# Fitting a nanobody to a helical site on a Rid family hydrolase

A lone cysteine sits among the hydrophobic, polar and charged side chains of this largely helical site on a Rid family hydrolase from Pseudomonas.

Target sequence: MSIGKCLSHIVVNKGTAYLTGQAPVDRDQGICGRARQVLALIGELLRSADTCEANINFAQLWLKHVVRDFLAMNSVWEEWISHESLPARATVEANLAADSILVDIALQAAID

Starting nanobody: EVQLVESGGGLVQAGGSLRLSCVASGIDISKYAMAWYRQPPGNERDWVATIFKDRTNYADSVKGRFTVSRDNAKNTLYLQMNSLEPEDTATYYCWDYYHDIWGQGTLVTVSS

Folding the sequences together gives this model.
Amino acid sequence: MSIGKCLSHIVVNKGTAYLTGQAPVDRDQGICGRARQVLALIGELLRSADTCEANINFAQLWLKHVVRDFLAMNSVWEEWISHESLPARATVEANLAADSILVDIALQAAID
Amino acid sequence: EVQLVESGGGLVQAGGSLRLSCVASGIDISKYAMAWYRQPPGNERDWVATIFKDRTNYADSVKGRFTVSRDNAKNTLYLQMNSLEPEDTATYYCWDYYHDIWGQGTLVTVSS
């Protein structure tokens, strides 16, 4: 399903789902509330592509404030991710598309 | 309902020490990321330290001087502040990342 005129939520190619970056919709919450929203959206997209969290190959996390928010982000991530098959992950600090975003996550998953 | 109550603030001379307490009710603080923030007079709230399980992280300005810890039996978060400087003068707040709940704050004044 496409978003507007310039990108898709998911692209499937050769057995891999590539998810567009997900940002929080409700930005009146702290970092953990924002992260839970983003991961819930990602979970729904993974299921729409007939895959799940255990099949994530690589996740890219962008944080506005990496030093401040790293442990809090990890507390949400560790609760959400499959511990049977941990993905590769990169977490970096970035100025995001809007100052209020605080966290954006993109990832790819295998479809088995 | 979740409530956080800070105490232990007061007036201290530069170079001194204080230990702040944050007593929590309605939440098991051993399960969630918790933080200390501070608000210097006339300024925004600044992050100080985070604890999640056995992991901690600190703002650069307090590393080596401040230690965050908890006593799970008392459901209490602590901030041990050593080598205090006038720039540490602020109202200190305890923060519950999971529920987005602040305490009411405790004032620390460091005199030169």
């Amino acid at each position: 399903m496409s978003i507007g005129k310039c990108l898709s939520h998911i692209v499937v190619n050769k057995g891999t789902a590539y998810l567009t970056g997900q940002a929080p919709v409700d930005r009146d919450q702290g970092i953990c509330g924002r992260a839970r929203q983003v991961l819930a959206l990602i979970g729904e997209l993974l299921r729409s592509a007939d895959t799940c969290e255990a099949n994530i190959n690589f996740a890219q996390l962008w944080l506005k404030h990496v030093v401040r928010d790293f442990l809090a982000m990890n507390s949400v991530w560790e609760e959400w991710i499959s511990h049977e098959s941990l993905p590769a992950r990169a977490t970096v600090e970035a100025n995001l598309a809007a100052d209020s975003i605080l966290v954006d996550i993109a990832l790819q998953a295998a479809i088995d | 309902e979740v409530q956080l109550v800070e105490s232990g603030g007061g007036l201290v001379q530069a170079g001194g020490s204080l230990r702040l307490s944050c007593v929590a009710s309605g939440i098991d603080i051993s399960k969630y990321a918790m933080a200390w923030y501070r608000q210097p007079p006339g300024n925004e709230r600044d992050w100080v330290a985070t604890i999640f399980k056995d992991r901690t992280n600190y703002a650069d300005s307090v590393k080596g001087r401040f230690t965050v810890s908890r006593d799970n039996a008392k459901n209490t978060l602590y901030l041990q502040m050593n080598s205090l400087e006038p720039e540490d003068t602020a109202t200190y707040y305890c923060w519950d990342y999971y529920h987005d709940i602040w305490g009411q704050g405790t004032l620390v004044t460091v005199s030169s």

Every structure and binding effect here is computed, not measured. Each round makes one or more swaps in the baseline, the best design so far. Swapped residues belong to the binder, and the partners they touch belong to the target. Numbering is sequential along each chain, not by an antibody scheme.

## Round 1: F52H, Y98V

Binder Phe52, in CDR2, rests on Ser75, while Tyr98, in CDR3, lies against Arg36 and hydrogen-bonds to it through the binder backbone. The variant is predicted to bind far worse. No reliable pose emerges, so either lost ring could be responsible.

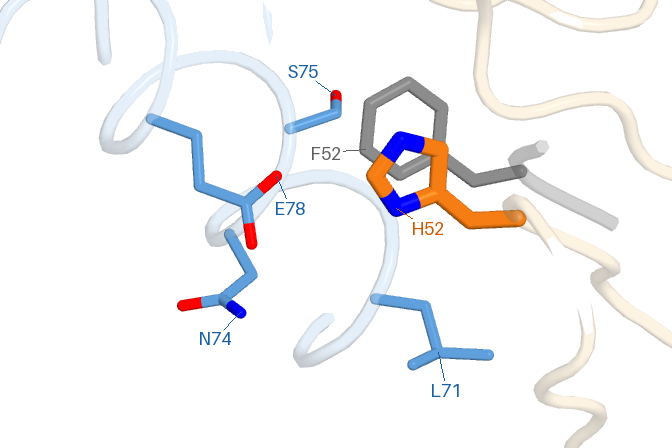
F52H, old side chain gray and new orange, with target Leu71, Asn74, Ser75 and Glu78 in blue. These views use one predicted model apiece and draw its polar contacts as dashes; the text counts only contacts that most of the models share.

## Round 2: F52N, D100N

Amides replace Phe52, on Ser75, and CDR3's Asp100, which touches Gln29 and hydrogen-bonds to the Gly30 backbone. Together they are expected to reduce affinity greatly. The binder cannot be placed with confidence, leaving the cause open.

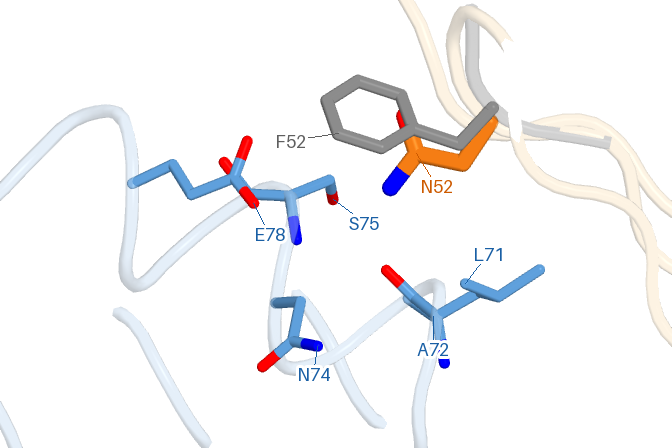
F52N overlaid on the earlier pose, near target Leu71, Ser75 and Glu78.

## Round 3: F52W

Tryptophan enlarges the binder ring on Ser75. Predicted binding is about unchanged. The indole also reaches Asn74 and Glu78, and binder Tyr97 gains a hydrogen bond to the Arg68 backbone, yet the extra contact brings no evident benefit. Phe52 stays.

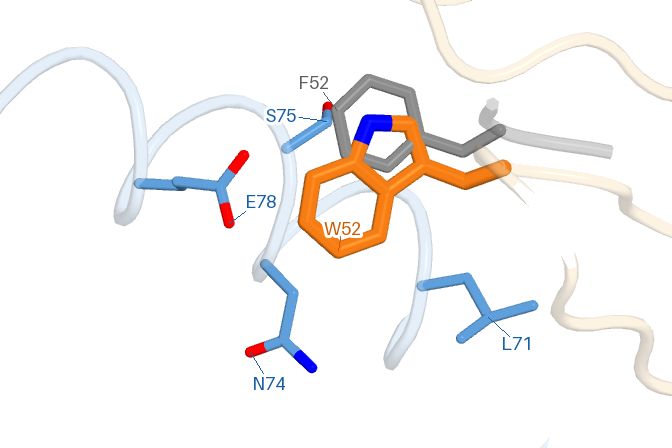
F52W beside target Asn74, Ser75 and Glu78.

## Round 4: Y98W

Tryptophan replaces the tyrosine against Arg36. This design is predicted to bind more tightly and becomes the baseline. Trp98 keeps both Arg36 interactions and adds Val76 and Glu79, while binder Tyr97 bonds to the Arg68 backbone. The broader ring probably helps by covering the valine and the carbon stems of the charged residues.

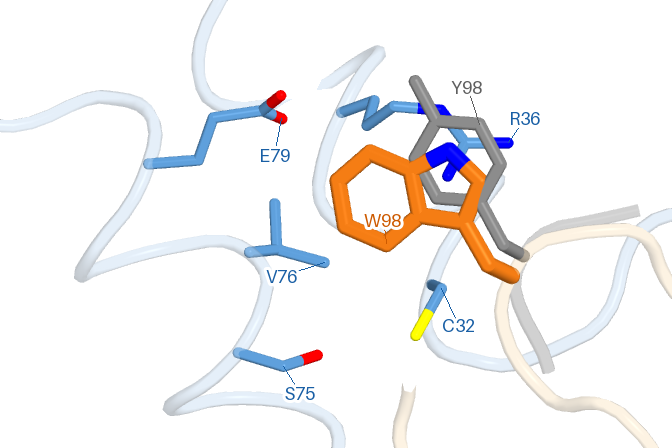
Y98W among target Arg36, Val76 and Glu79.

## Round 5: F52L, K53L, D54G, W98Y

In CDR2, Phe52 meets Ser75, Lys53 forms a salt bridge with Glu78, and Asp54 has no lasting partner; in CDR3, Trp98 spans Arg36, Val76 and Glu79. The swaps are predicted to diminish binding sharply. No dependable pose results, though losing ring area and a complementary charge is a plausible cause.

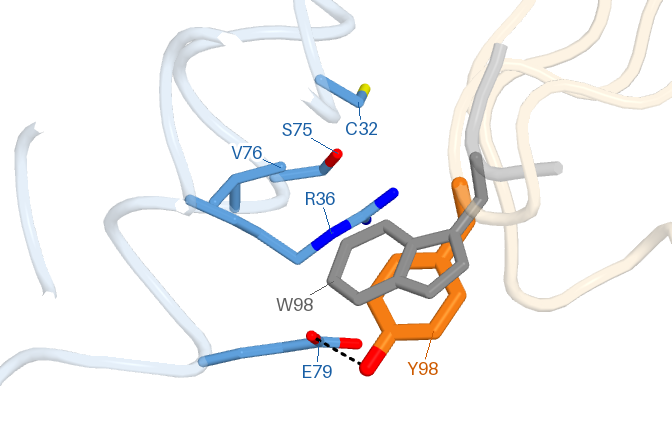
W98Y with target Arg36, Val76 and Glu79.

## Round 6: F52G, W98F

Glycine removes the ring on Ser75, and phenylalanine shrinks the one across Arg36, Val76 and Glu79. The variant is predicted to bind much more weakly. Gly52 only grazes Leu71; Phe98 keeps its backbone bond but packs against Val76 alone. Binder Arg55 also loses its Glu78 salt bridge. These losses apparently outweigh a new bond from binder Thr50 to the Arg68 backbone.

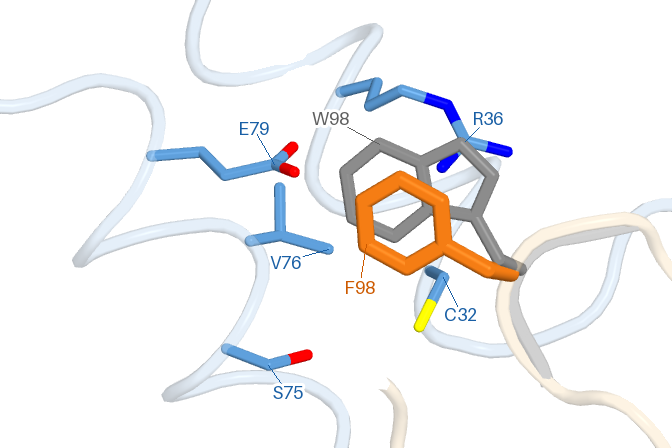
W98F near target Arg36, Val76 and Glu79.

## Round 7: T50S, Y58Q

In CDR2, Thr50 leans on Leu71 and Tyr58 brushes Val67. Expected affinity hardly moves, and the baseline stands. Ser50 lightly touches Arg68 and Leu71, and Gln58 remains peripheral, suggesting that neither the threonine methyl nor the tyrosine ring is essential.

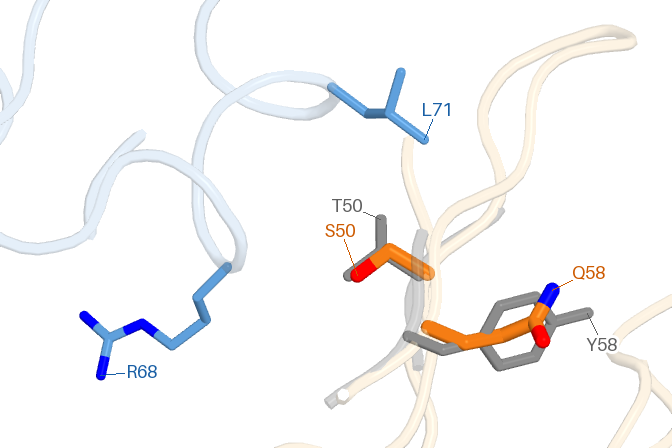
T50S and Y58Q with target Arg68 and Leu71.

## Round 8: F52N

Asparagine replaces the ring on Ser75, this time alone. The design is predicted to bind worse. Asn52 scarcely reaches Leu71 and Ser75, and binder Arg55 loses its Glu78 salt bridge, Tyr97 its Cys32 contact and Trp98 its Arg36 packing. A ring at 52 may therefore help seat the whole interface.

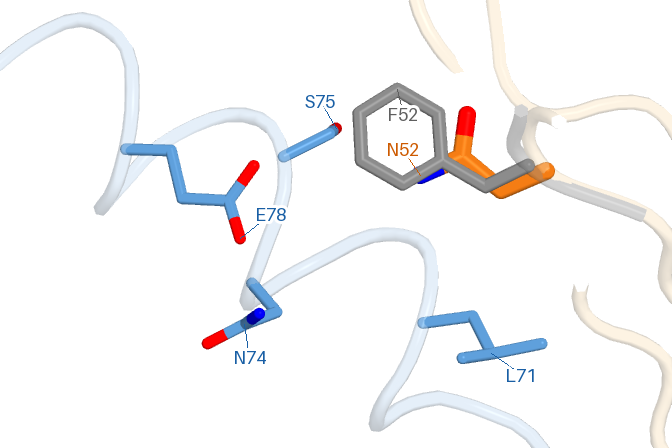
F52N beside target Leu71, Ser75 and Glu78.

## Round 9: I29L, F52W, D54S, R55M

Binder Ile29, in CDR1, and Asp54 lack steady partners; Phe52 touches Ser75, and Arg55 lies on Leu71 while pairing with Glu78. The combination is expected to enhance affinity, and all four swaps carry forward. Trp52 covers Leu71, Asn74, Ser75 and Glu78, while Met55 gives up the salt bridge but offers Leu71 a nonpolar neighbour. F52W alone is neutral in round 3, so the gain may depend on the other swaps or the changed baseline.

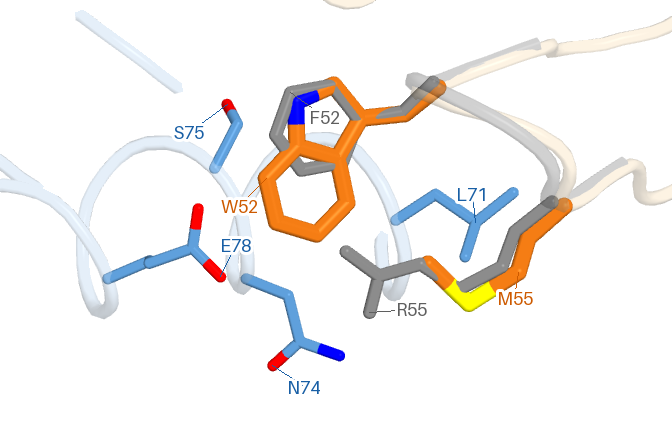
F52W and R55M with target Leu71, Asn74, Ser75 and Glu78.

## Round 10: K53E, Y97W

Lys53 pairs with Glu78; CDR3's Tyr97 contacts Ile31, Cys32 and Ala72 and bonds to the Arg68 backbone. This variant is predicted to bind far more weakly. Glu53 puts a negative charge beside Glu78, making repulsion a likely contributor. Trp97 touches Ile31, Arg68 and Ala72 but loses Cys32 and the hydrogen bond.

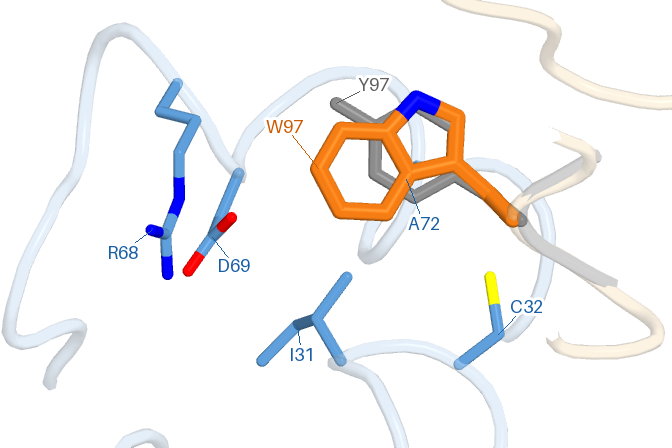
Y97W among target Ile31, Cys32, Arg68 and Ala72.

## Round 11: W52L, D100T

Trp52 stretches from Leu71 to Glu78, and Asp100 bonds to the Gly30 backbone. Swapping both is expected to reduce affinity severely. Leu52 retains only Leu71, and Thr100 merely skims Gly30. Binder Thr50 gains a bond to the Arg68 backbone, but the Glu78 salt bridge and packing against target Cys32 and Arg36 disappear, suggesting widespread loosening.

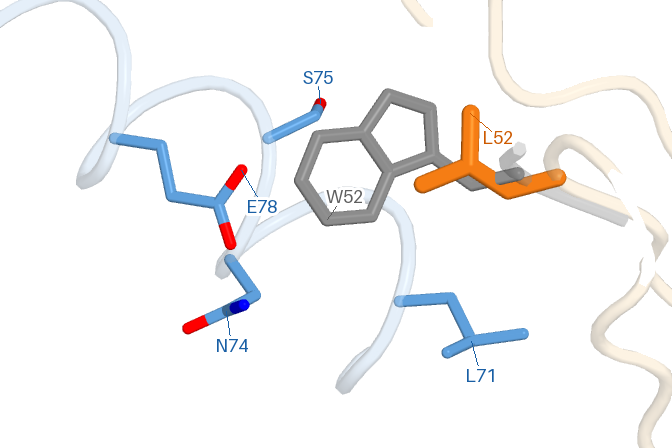
W52L near target Leu71, Asn74, Ser75 and Glu78.

## Round 12: T50S, Y97T

Thr50 rests on Leu71, while Tyr97 engages Ile31, Cys32, Ala72 and the Arg68 backbone. The pair is predicted to boost binding and joins the baseline. Ser50 makes only light contact, Thr97 keeps just Ala72, and binder Asp100 loses its Gly30 bond, but Trp98 gains Ser75. Perhaps a smaller neighbour lets the indole settle better, though the contacts do not fully explain the gain.

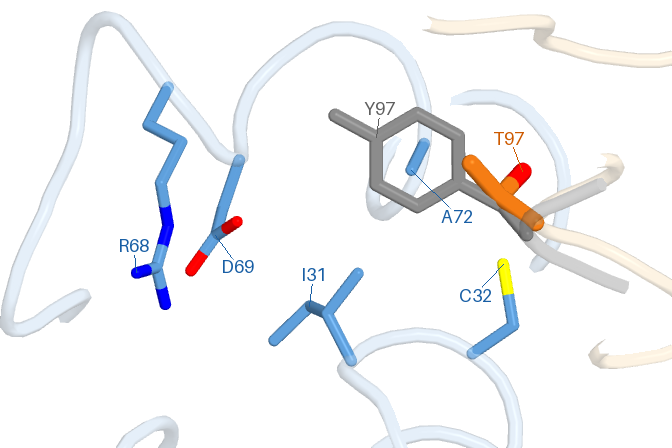
Y97T among target Ile31, Cys32, Arg68 and Ala72.

## Round 13: I51N, W52L, Y58R, W98L

Ile51 and Tyr58 graze Leu71 and Val67 respectively, while the two tryptophans cover patches meeting at Ser75. The result is predicted to bind much worse. Asn51 and Arg58 stay marginal, Leu52 holds only Leu71, and Leu98 touches Cys32 and Arg36 without the backbone bond. Branched leucines probably cannot replace the broad, flat indoles.

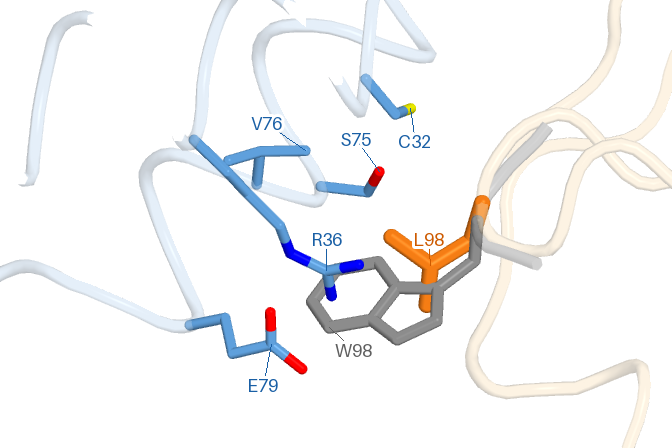
W98L with target Cys32, Arg36, Val76 and Glu79.

## Round 14: T56S, N57K

In CDR2, Thr56 brushes Leu71, and Asn57 sits against Val67, bonding to its backbone. The variant is predicted to bind about equally well and is not kept. Ser56 stays marginal, while Lys57 lies along Val67 and Leu71, possibly offsetting the lost bond with its long carbon chain.

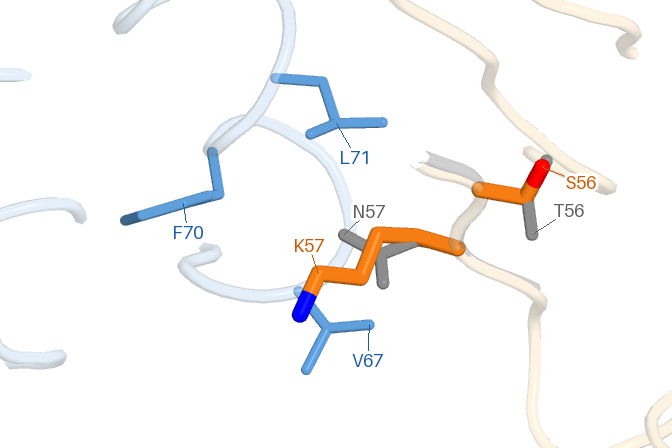
N57K and T56S beside target Val67, Phe70 and Leu71.

## Round 15: D100S

In this baseline, Asp100 only just reaches Gly30. Serine is expected to reduce affinity. It finds no steady partner, and although binder Thr97 gains Cys32, Trp95 loses Gly30 and Trp98 its Arg36 packing. The aspartate may act indirectly by shaping CDR3.

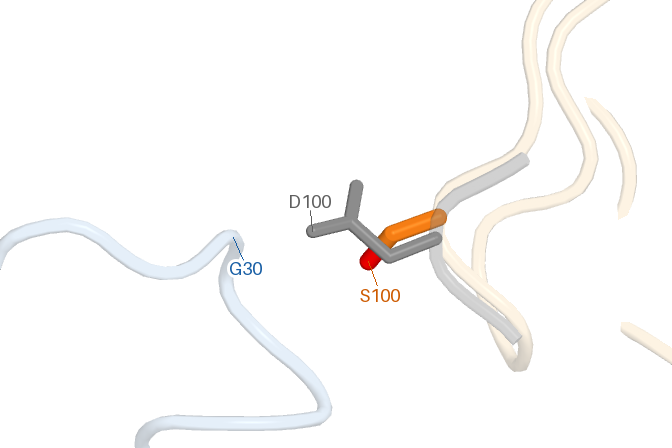
D100S near target Gly30.

## Round 16: A33G, S50N, I51M, N57E

CDR1's Ala33 sits on Ala72, Ser50 and Ile51 skim Leu71, and Asn57 bonds to the Val67 backbone. These swaps are predicted to diminish binding greatly. Asn50 gains a bond to the Arg68 backbone and Met51 remains marginal, but Gly33 loses contact. Glu57 still touches Val67, though its carboxylate cannot donate a hydrogen bond. Either loss could contribute.

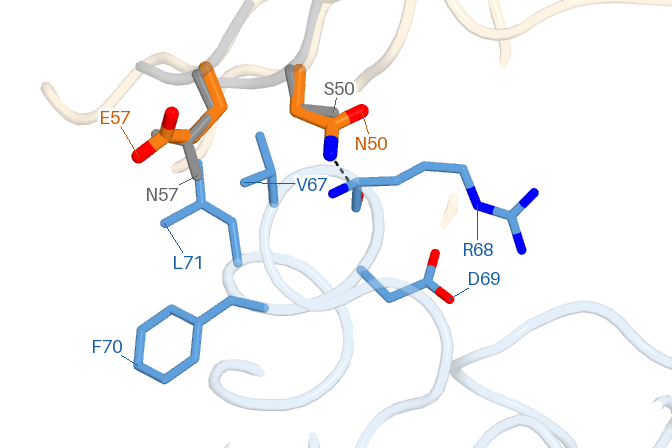
N57E and S50N with target Val67, Arg68 and Leu71.

## Round 17: I51V

Valine trims one carbon from Ile51, which hardly touches Leu71. Predicted affinity holds steady, so the baseline remains. Val51 makes the same glancing contact, suggesting that the missing carbon does little at the interface.

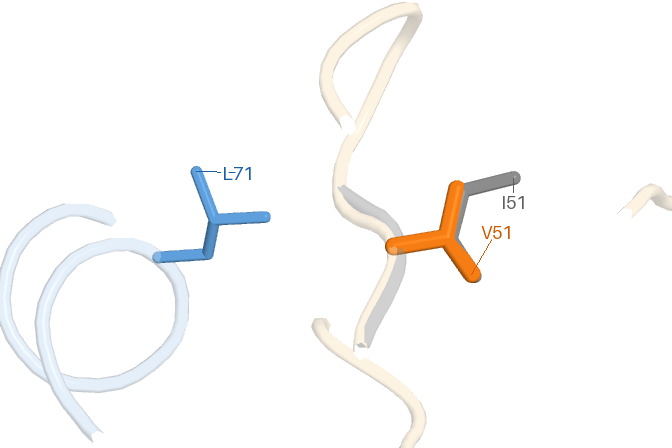
I51V beside target Leu71.

## Round 18: S50R

Arginine replaces the serine lightly touching Arg68 and Leu71. The design is predicted to bind far worse. No trustworthy pose is found; a long, positive side chain may crowd this space or repel target Arg68.

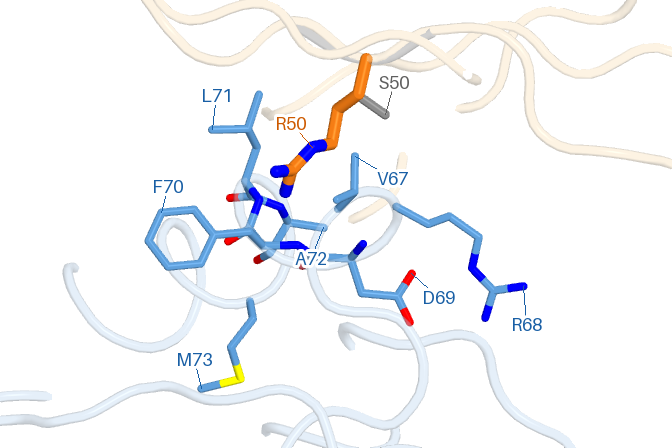
S50R overlaid on the earlier pose, near target Arg68, Leu71 and Ala72.

## Round 19: W52F, W98Y

Single rings replace Trp52, spanning Leu71 to Glu78, and Trp98, on Arg36, Ser75, Val76 and Glu79. The variant is predicted to bind more weakly. Phe52 keeps the same partners, while Tyr98 loses Ser75 but adds a hydrogen bond to Glu79. As in round 4, ring area at 98 seems to matter, although position 52 may share the cost.

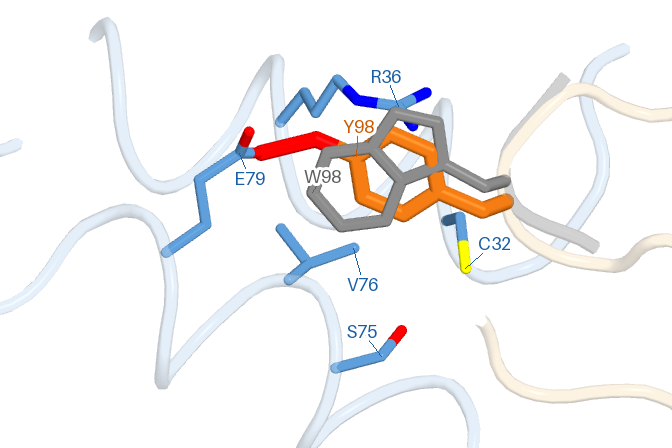
W98Y among target Arg36, Ser75, Val76 and Glu79.

## The final design and what the target wants

The best design comes from round 12. It carries I29L, T50S, F52W, D54S, R55M, Y97T and Y98W, and is predicted to bind far better than the start, with a confidently modelled interface.

Final sequence: EVQLVESGGGLVQAGGSLRLSCVASGIDLSKYAMAWYRQPPGNERDWVASIWKSMTNYADSVKGRFTVSRDNAKNTLYLQMNSLEPEDTATYYCWDTWHDIWGQGTLVTVSS

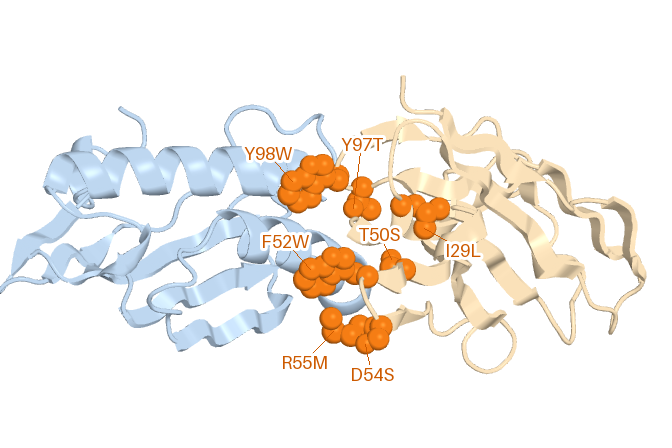
The final complex, with the target pale blue, the binder pale orange and side chains that differ from the start as orange spheres.

The predictions favor two broad aromatic anchors on the binder: tryptophan at 98, across target Arg36, Ser75, Val76 and Glu79, and tryptophan or perhaps phenylalanine at 52, along target Leu71 to Glu78. Around them, the favored binder sets positive Lys53 against Glu78, nonpolar Met55 on Leu71, and compact Ala33 and Thr97 on Ala72. Binder Asn57 bonds to the Val67 backbone, and Asp100 is worth keeping despite its slight contact. Framework Trp47, on Val67 and Arg68, and CDR3's Trp95, on Gly30, complete the interface but remain untested.

Binder positions 51, 56 and 58 appear to tolerate some change. The predictions argue against small or aliphatic replacements for the anchors, arginine at 50 and, less certainly because those swaps come with others, negative charge at 53 or 57.